Substitutions in a Minibinder Against a Flavodoxin-like Domain-containing Protein

The target is a flavodoxin-like domain-containing protein.

Target sequence: MEKSFNICIVYDTKRGSTTHLANWVKEGFKESKTDLFVDVKRVHEVKKFDYDLFIVGSPIYWEKPLKTVVEFLLNNQDKLREKKVALFIVCMAQLFGKHTQKYIQRRYLKPLEEKTSGYIVKTGVFKGWLKKPDYNEKERVINWVKEIIFSLETN

Starting binder sequence: NPDSPDARERRGFQAELYRGARRLLDRAGAPESDKRRLTRAYRQYQRTGDAFPFFDALQEILLAQ

Predicted complex (target, then binder):
């Protein structure tokens, strides 16, 4: 690309797992393309909206995304309306596989989707971890990023 | 309404989480006291709808193994 493509990864976290995921997303972009500018910011650190893509992530607590992330989407609807957005959540229920998938999509992820004013290009649901980061999950994050890049390149 | 489709779906989801957590304790060789602790945390999850204390308890049990 002749101009840099600017990406903002926006998240919040309570126990750190979402911070790890956000950094893995950044690694995925940098490994895949060198002409990308990638910022990683907590929701309260976002001051400007001149990015081409926003990636918004939240852990799940009390059966819902963090209030701070939901409020970020709601309070910045006008600024995000013409932007491309990818969403991800991190939840422990994902550890238990396919029997929880439909519930996670309908009850955990859908509230973020419904509050996103921009163009949702991809969504992701990632595992939390019990003891330490699961590096098999890192591979899933990297592949998810490759899918986002492919989507961007085919439009 | 405990018979609503949403309430039944939530109970089924909670039960799947509990069964998964019990399998992890069994594989880890966790003692019966830990299994009872997990069951108490599951009952609290059912009452409150808050999964966080349940997963906190599970993590603590597995880290102690």
């Amino acid at each position: 690309m002749e101009k840099s493509f600017n990406i903002c990864i926006v998240y919040d976290t309570k126990r750190g797992s979402t911070t790890h995921l956000a950094n893995w997303v950044k690694e995925g972009f940098k490994e895949s393309k060198t002409d990308l500018f990638v910022d990683v910011k907590r929701v309260h650190e976002v001051k400007k909206f001149d990015y081409d893509l926003f990636i918004v992530g939240s852990p799940i607590y009390w059966e819902k995304p963090l209030k701070t992330v939901v409020e970020f989407l709601l309070n910045n609807q006008d600024k995000l309306r013409e932007k491309k957005v990818a969403l991800f959540i991190v939840c422990m229920a994902q550890l238990f596989g396919k029997h929880t998938q439909k519930y996670i999509q309908r009850r955990y992820l859908k509230p973020l989707e419904e509050k996103t004013s921009g163009y949702i290009v991809k969504t992701g649901v990632f595992k939390g971890w019990l003891k330490k980061p699961d590096y098999n999950e890192k591979e899933r994050v990297i592949n998810w990023v490759k899918e986002i890049i492919f989507s961007l390149e085919t439009n | 309404n405990p018979d609503s489709p949403d309430a039944r779906e939530r109970r089924g989801f909670q039960a799947e989480l509990y069964r998964g957590a019990r399998r992890l304790l069994d594989r880890a060789g966790a003692p019966e006291s830990d299994k009872r602790r997990l069951t108490r945390a599951y009952r609290q999850y059912q009452r409150t709808g808050d999964a966080f204390p349940f997963f906190d308890a599970l993590q603590e049990i597995l880290l102690a193994q």

None of these binders has been made or assayed, and all structures and effects on binding are computed predictions.

The first design introduces L58T into the starting binder, and the predicted verdict is an equivalent binder. Leu58, in the binder's third helix, only grazes target Phe96. Threonine makes no lasting contact there, while binder Ala21 now rests against Phe96. The leucine therefore seems to contribute little that cannot be replaced. The starting binder remains the current lead.

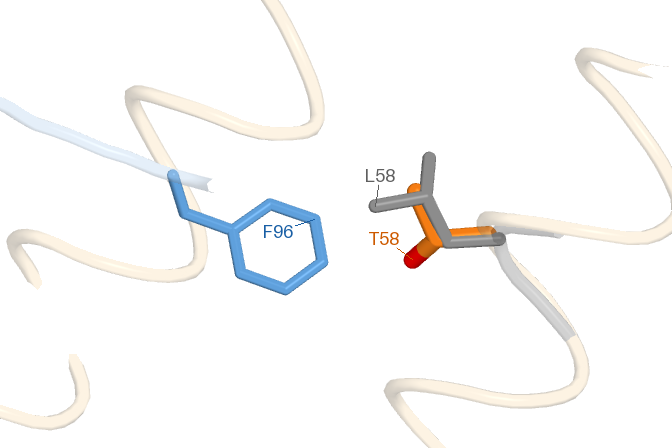
L58T beside target Phe96, with the old binder laid onto the new pose, the old side chain in gray, the new one in orange and the target in blue. The close-ups each come from a single predicted structure, whose polar contacts are dashed; the text counts only contacts that most of the models share.

F13I gives a worse binder in the prediction. Phe13 projects from the binder's first helix and lies against target Ala93, Thr100, Tyr103, Ile104 and Tyr108. With isoleucine, the binder cannot be placed reliably on the target, so there are no new contacts to compare. Isoleucine is also hydrophobic, but its short, branched side chain presumably cannot cover this partly aromatic surface as a flat ring does. Phe13 is kept.

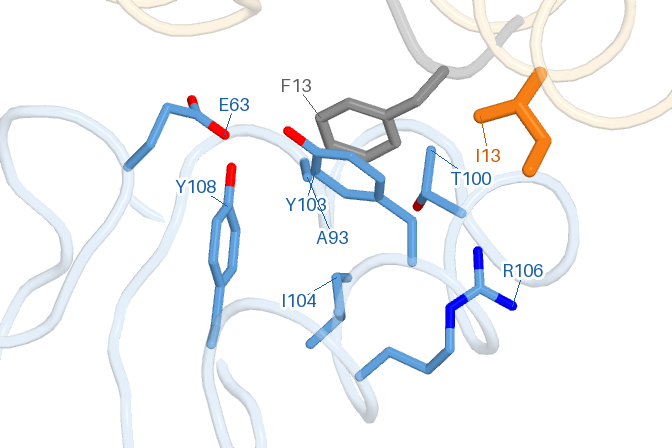
F13I among target Ala93, Thr100, Tyr103, Ile104 and Tyr108.

In the presence of A21G and Y45A, predicted binding to the target appears about the same. Binder position 21, in the first helix, brushes target Phe96 as either alanine or glycine. Truncating Tyr45 in the second helix removes a hydrogen bond to target Glu63. The binder also shifts: its Phe52 trades target Arg15 for Trp62, its Phe55 leaves target Met92 and Phe96 for Glu63, and its Leu58 settles on Phe96. The new contacts may offset the lost ones, but neither substitution is carried forward.

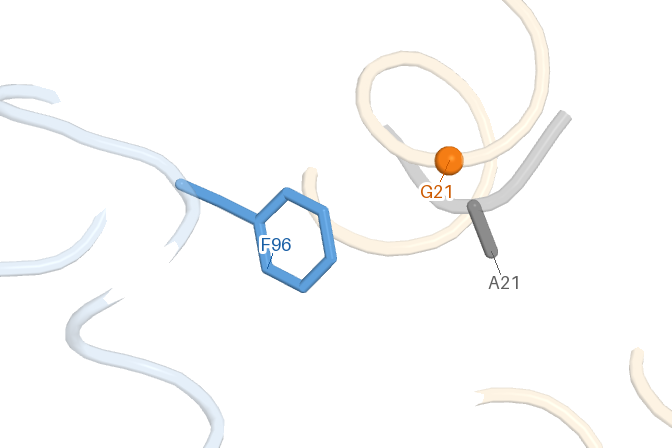
A21G next to target Phe96.

L62R likely leaves complex formation unaffected, according to the prediction. Neither leucine nor arginine at this position in the binder's third helix keeps a steady hold on the target. A side chain outside the interface can often exchange hydrophobic character for charge at little cost, and that seems to apply here. The current lead is unchanged.

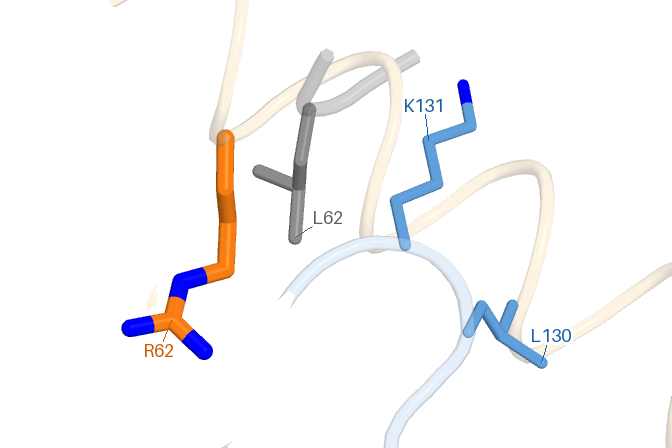
L62R shown with target Leu130 and Lys131.

With F13L and L63F, the modelled complex seems more loosely bound. Binder Phe13 normally covers the target patch around Tyr103, whereas Leu63, in the binder's third helix, has no persistent target contact in the current lead. The variant yields no dependable bound arrangement. Loss of the ring at position 13 is the likelier cause, given the result for F13I, although this pair does not separate the two effects. Both substitutions are discarded.

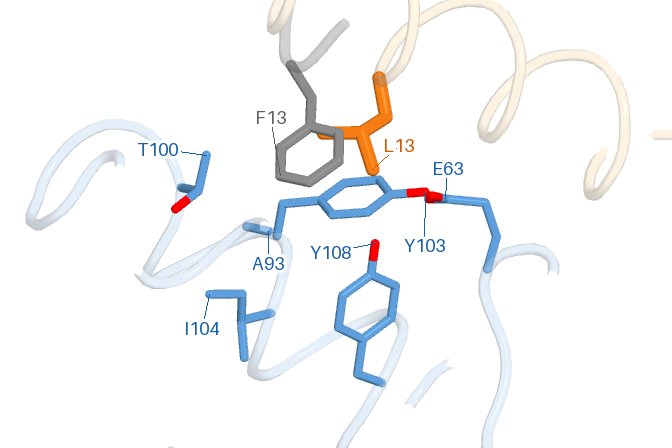
F13L with target Glu63, Ala93, Thr100, Tyr103, Ile104 and Tyr108.

For the F13V variant, the computed verdict is an impaired binder. Valine is smaller still than isoleucine, and again the binder's position on the target is uncertain. A side chain this short is unlikely to span the surface from target Ala93 to Tyr103 as phenylalanine does. The current lead keeps Phe13.

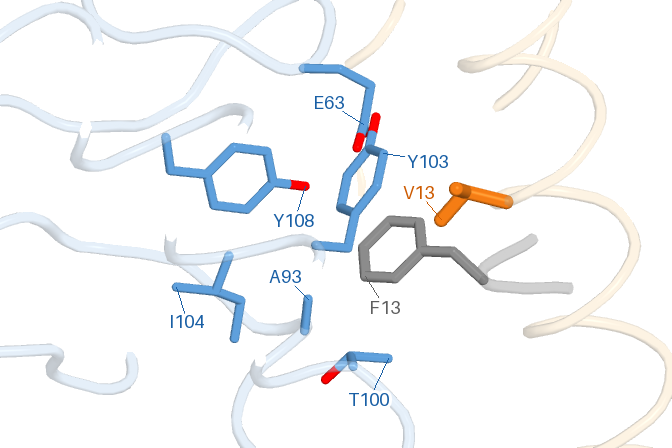
F13V and the target residues around it, including Ala93, Thr100 and Tyr103.

E9L together with F13I makes a predicted worse binder. Glu9 sits one turn from Phe13 in the binder's first helix, and both lean on target Tyr103. No trustworthy pose emerges for the variant. Because F13I is unfavorable alone, the result says little about E9L, except that a nearby leucine does not make up for the missing ring. Neither substitution is retained.

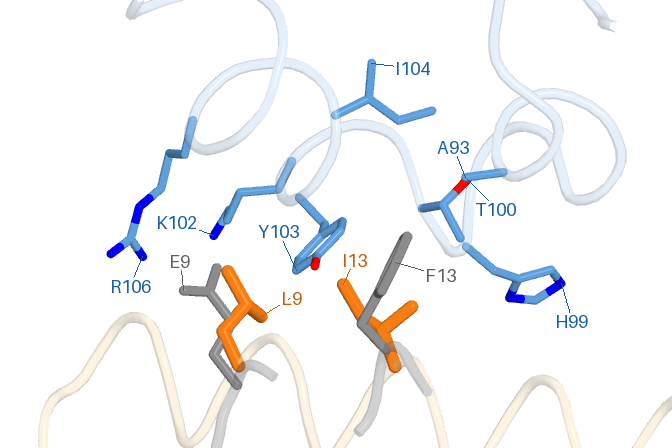
F13I and E9L near target Ala93, His99, Thr100, Tyr103 and Arg106.

In the presence of G20L, predicted binding appears greatly enhanced. Gly20, in the binder's first helix, has no side chain and scarcely reaches target Phe96. Leucine packs against both Phe96 and His99 of the target. Elsewhere, binder Glu60 gains packing and a salt bridge with target Lys131, while binder Phe13 loses contact with target Tyr108. The leucine probably fills an empty space and buries aromatic surface, and replacing a flexible glycine may also steady the helix. This design becomes the current lead, and G20L is carried forward.

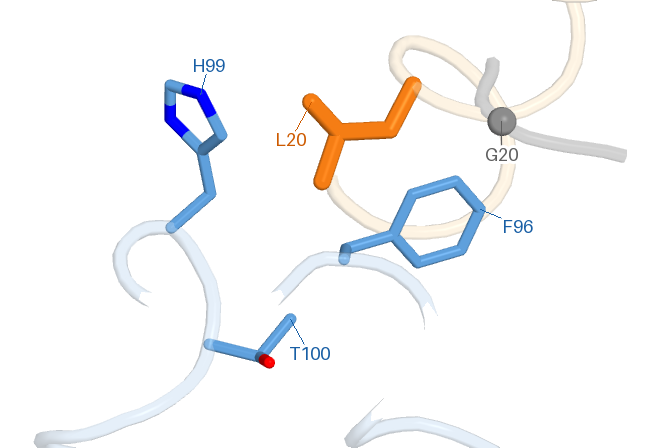
G20L facing target Phe96, His99 and Thr100.

T48V combined with F55V is predicted to disfavor complex formation strongly. Binder position 48, in the second helix, only skims target Trp62 before and after. In the third helix, Phe55 contacts target Met92, Ala93, Leu95 and Phe96, of which valine retains only Met92. Binder Leu24 also loses target Phe96, and binder Glu60 no longer packs against target Lys131. A new salt bridge from binder Asp50 to target Arg15 and packing of binder Leu58 on Phe96 do not compensate. The contacts point toward the smaller side chain at position 55, without isolating it. The G20L design remains the current lead.

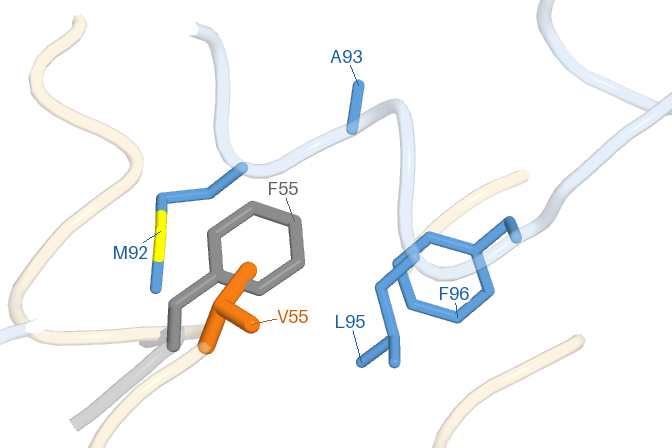
F55V beside target Met92, Ala93, Leu95 and Phe96.

With A21V, the computed complex seems far more loosely bound. Binder Ala21 lies next to Leu20, at the edge of target Phe96, and the valine variant has no well-defined placement. Glycine was tolerated here in an earlier pair, so the position may have room only for a small residue. Valine's branching close to the backbone could crowd its neighbors and is also less suited to a helix. Ala21 stays.

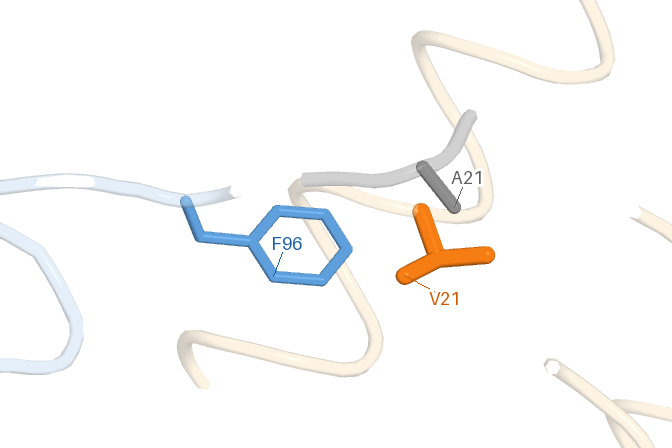
A21V alongside target Phe96.

The T48I variant receives a predicted verdict of equivalent binding. Isoleucine, like the threonine it replaces, makes only glancing contact with target Trp62. Tolerance of a branched hydrophobic residue here strengthens the inference that F55V caused the loss when paired with T48V. The current lead does not change.

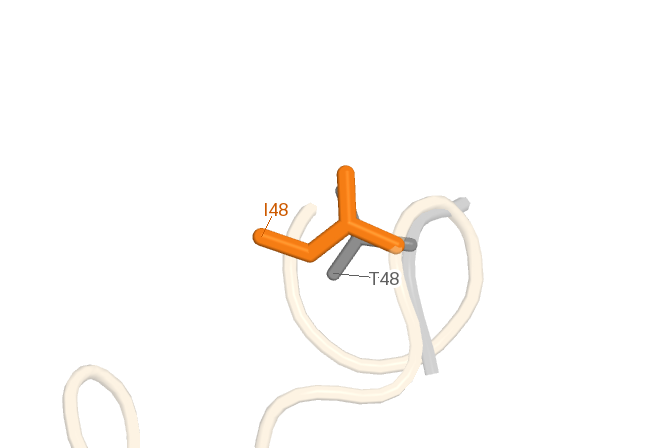
T48I on the binder, with no target residue near enough to be drawn.

L58M gives what is predicted to be a much worse binder. Binder Leu58 lightly touches target Leu95 and Phe96, while methionine packs more fully on Phe96. The contact between binder Glu60 and target Lys131 disappears. These changes do not readily explain so large a loss, but they show that closer contact at one position need not improve the whole complex. Leu58 is kept.

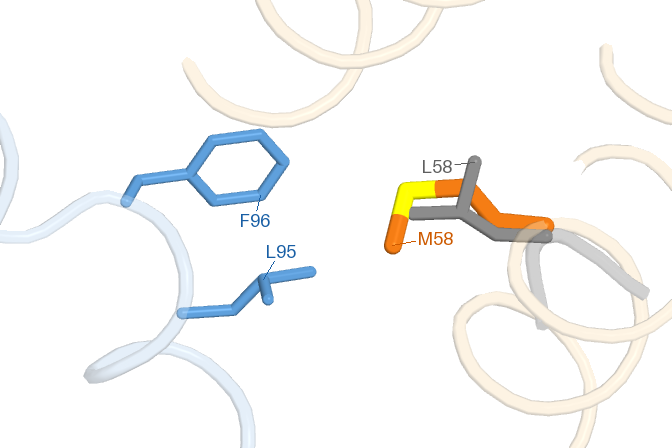
L58M near target Leu95 and Phe96.

In the presence of F55E, modelled binding appears sharply diminished. The binder gives up a ring that contacts target Met92, Ala93, Leu95 and Phe96, and the new carboxylate lies close to the similarly charged target Glu63. Binder Arg10 also approaches target Arg107, another pairing of like charges. Binder Leu24 loses target Phe96, and binder Phe52 loses target Met92 and Leu130. A hydrogen bond from binder Gln14 to Glu63 and a salt bridge from binder Asp56 to target Arg15 do form, but lost hydrophobic packing and repulsion probably outweigh them. The substitution is rejected.

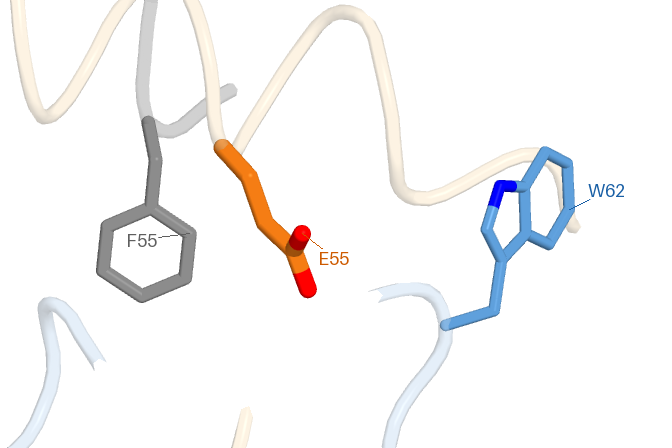
F55E with target Trp62, the old binder superimposed on the new pose.

E9D with D50A is expected to leave complex formation essentially unaffected. At binder position 9, aspartate preserves what glutamate does in the current lead, packing against target Tyr103 and Arg107 and forming salt bridges with Arg106 and Arg107. At position 50, in a binder loop, alanine rests on target Trp62 just as aspartate does. Charge thus seems to matter more than length at position 9, while the loop contact needs no charge. Binder Glu60 loses its packing on target Lys131 without evident cost. Neither substitution is adopted.

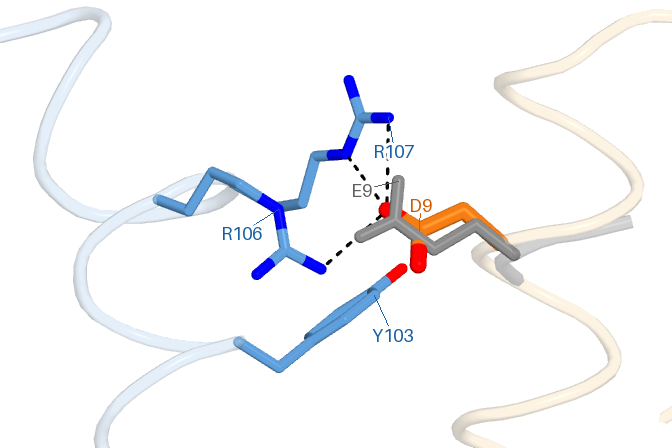
E9D beside target Tyr103, Arg106 and Arg107.

With L20F, the predicted complex seems much more loosely bound. Phenylalanine at binder position 20 reaches the same target residues as leucine, Phe96 and His99, but binder Leu24, one turn along the helix, loses its contact with Phe96. The larger, rigid ring may keep its neighbor from seating properly. Taken with G20L, this suggests a space that glycine underfills and phenylalanine fits poorly. Leu20 remains.

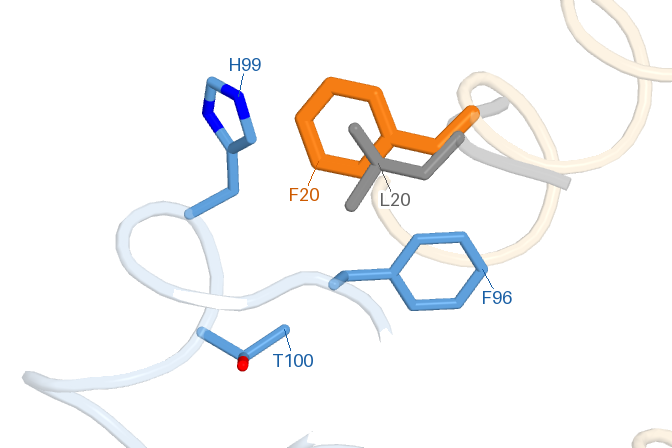
L20F with target Phe96, His99 and Thr100.

For the variant carrying F55Y and Q59E, the predicted verdict is an improved binder. Both positions lie in the binder's third helix. Tyr55 remains aromatic but keeps only target Met92 among the former partners of Phe55. Gln59 makes faint contact with target Met92, Gly128 and Leu130, whereas Glu59 lies against the target loop at Trp129, Leu130 and Lys131 and forms hydrogen bonds to the backbone of Leu130 and Lys131. Meanwhile, binder Phe52 loses target Met92, and binder Asp56 loses target Leu130. A carboxylate is a good acceptor for backbone amides, which makes Glu59 a plausible source of the gain, although the pair does not assign credit. This design becomes the current lead, with both substitutions joining G20L.

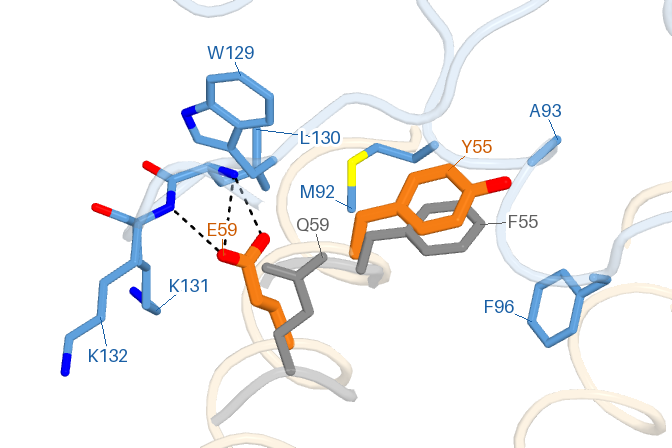
F55Y and Q59E with target Met92, Phe96, Trp129, Leu130 and Lys131.

E59M yields a worse binder in the computed comparison. Methionine at binder position 59 packs against target Met92 and gives up the loop contacts, including the backbone hydrogen bonds. Binder Asp56 regains target Leu130 but loses its salt bridge to target Lys131, and binder Glu60 also leaves Lys131. Since Tyr55 is unchanged, this design supports a role for Glu59 itself, probably in anchoring the third helix to the loop. Glu59 is retained.

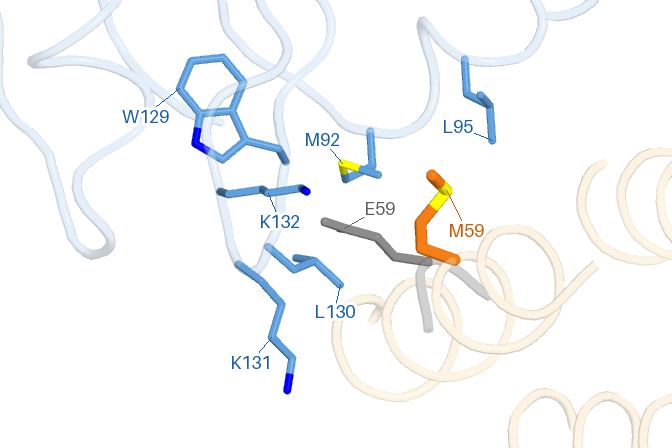
E59M among target Met92, Trp129, Leu130 and Lys131.

The best design overall carries G20L, F55Y and Q59E. It is predicted to bind far better than the starting binder, and its interface is modelled with confidence.

Final binder sequence: NPDSPDARERRGFQAELYRLARRLLDRAGAPESDKRRLTRAYRQYQRTGDAFPFYDALEEILLAQ

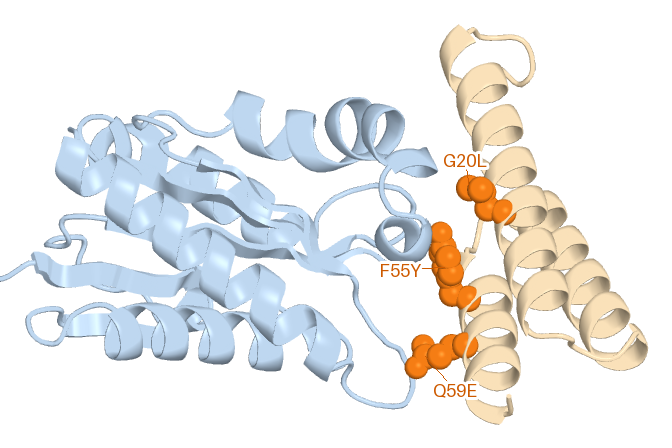
The whole final complex, with the target in pale blue, the binder in pale orange and the side chains that differ from the start as orange spheres.

Against this target, the predictions favor a binder whose first helix presents a closely fitted hydrophobic face. Position 13 prefers phenylalanine against target Ala93, Thr100 and Tyr103. Binder Leu17, Leu20 and Leu24 gather around target Phe96, with leucine strongly preferred to glycine or phenylalanine at position 20 and a small residue preferred at position 21. On the third helix, position 55 fares best with an aromatic residue beside target Met92.

Acidic side chains flank this hydrophobic center in the favored design. Binder Asp6 pairs with target Arg107, and either glutamate or aspartate at position 9 pairs with Arg106 and Arg107. Binder Glu59 engages the backbone of target Leu130 and Lys131, supported by a salt bridge from binder Asp56 to Lys131. Binder positions 45, 48, 50 and 62 appear tolerant of change. The predictions argue against aliphatic replacements for Phe13, valine at position 21, a small or acidic residue at position 55, and methionine at position 58 or 59.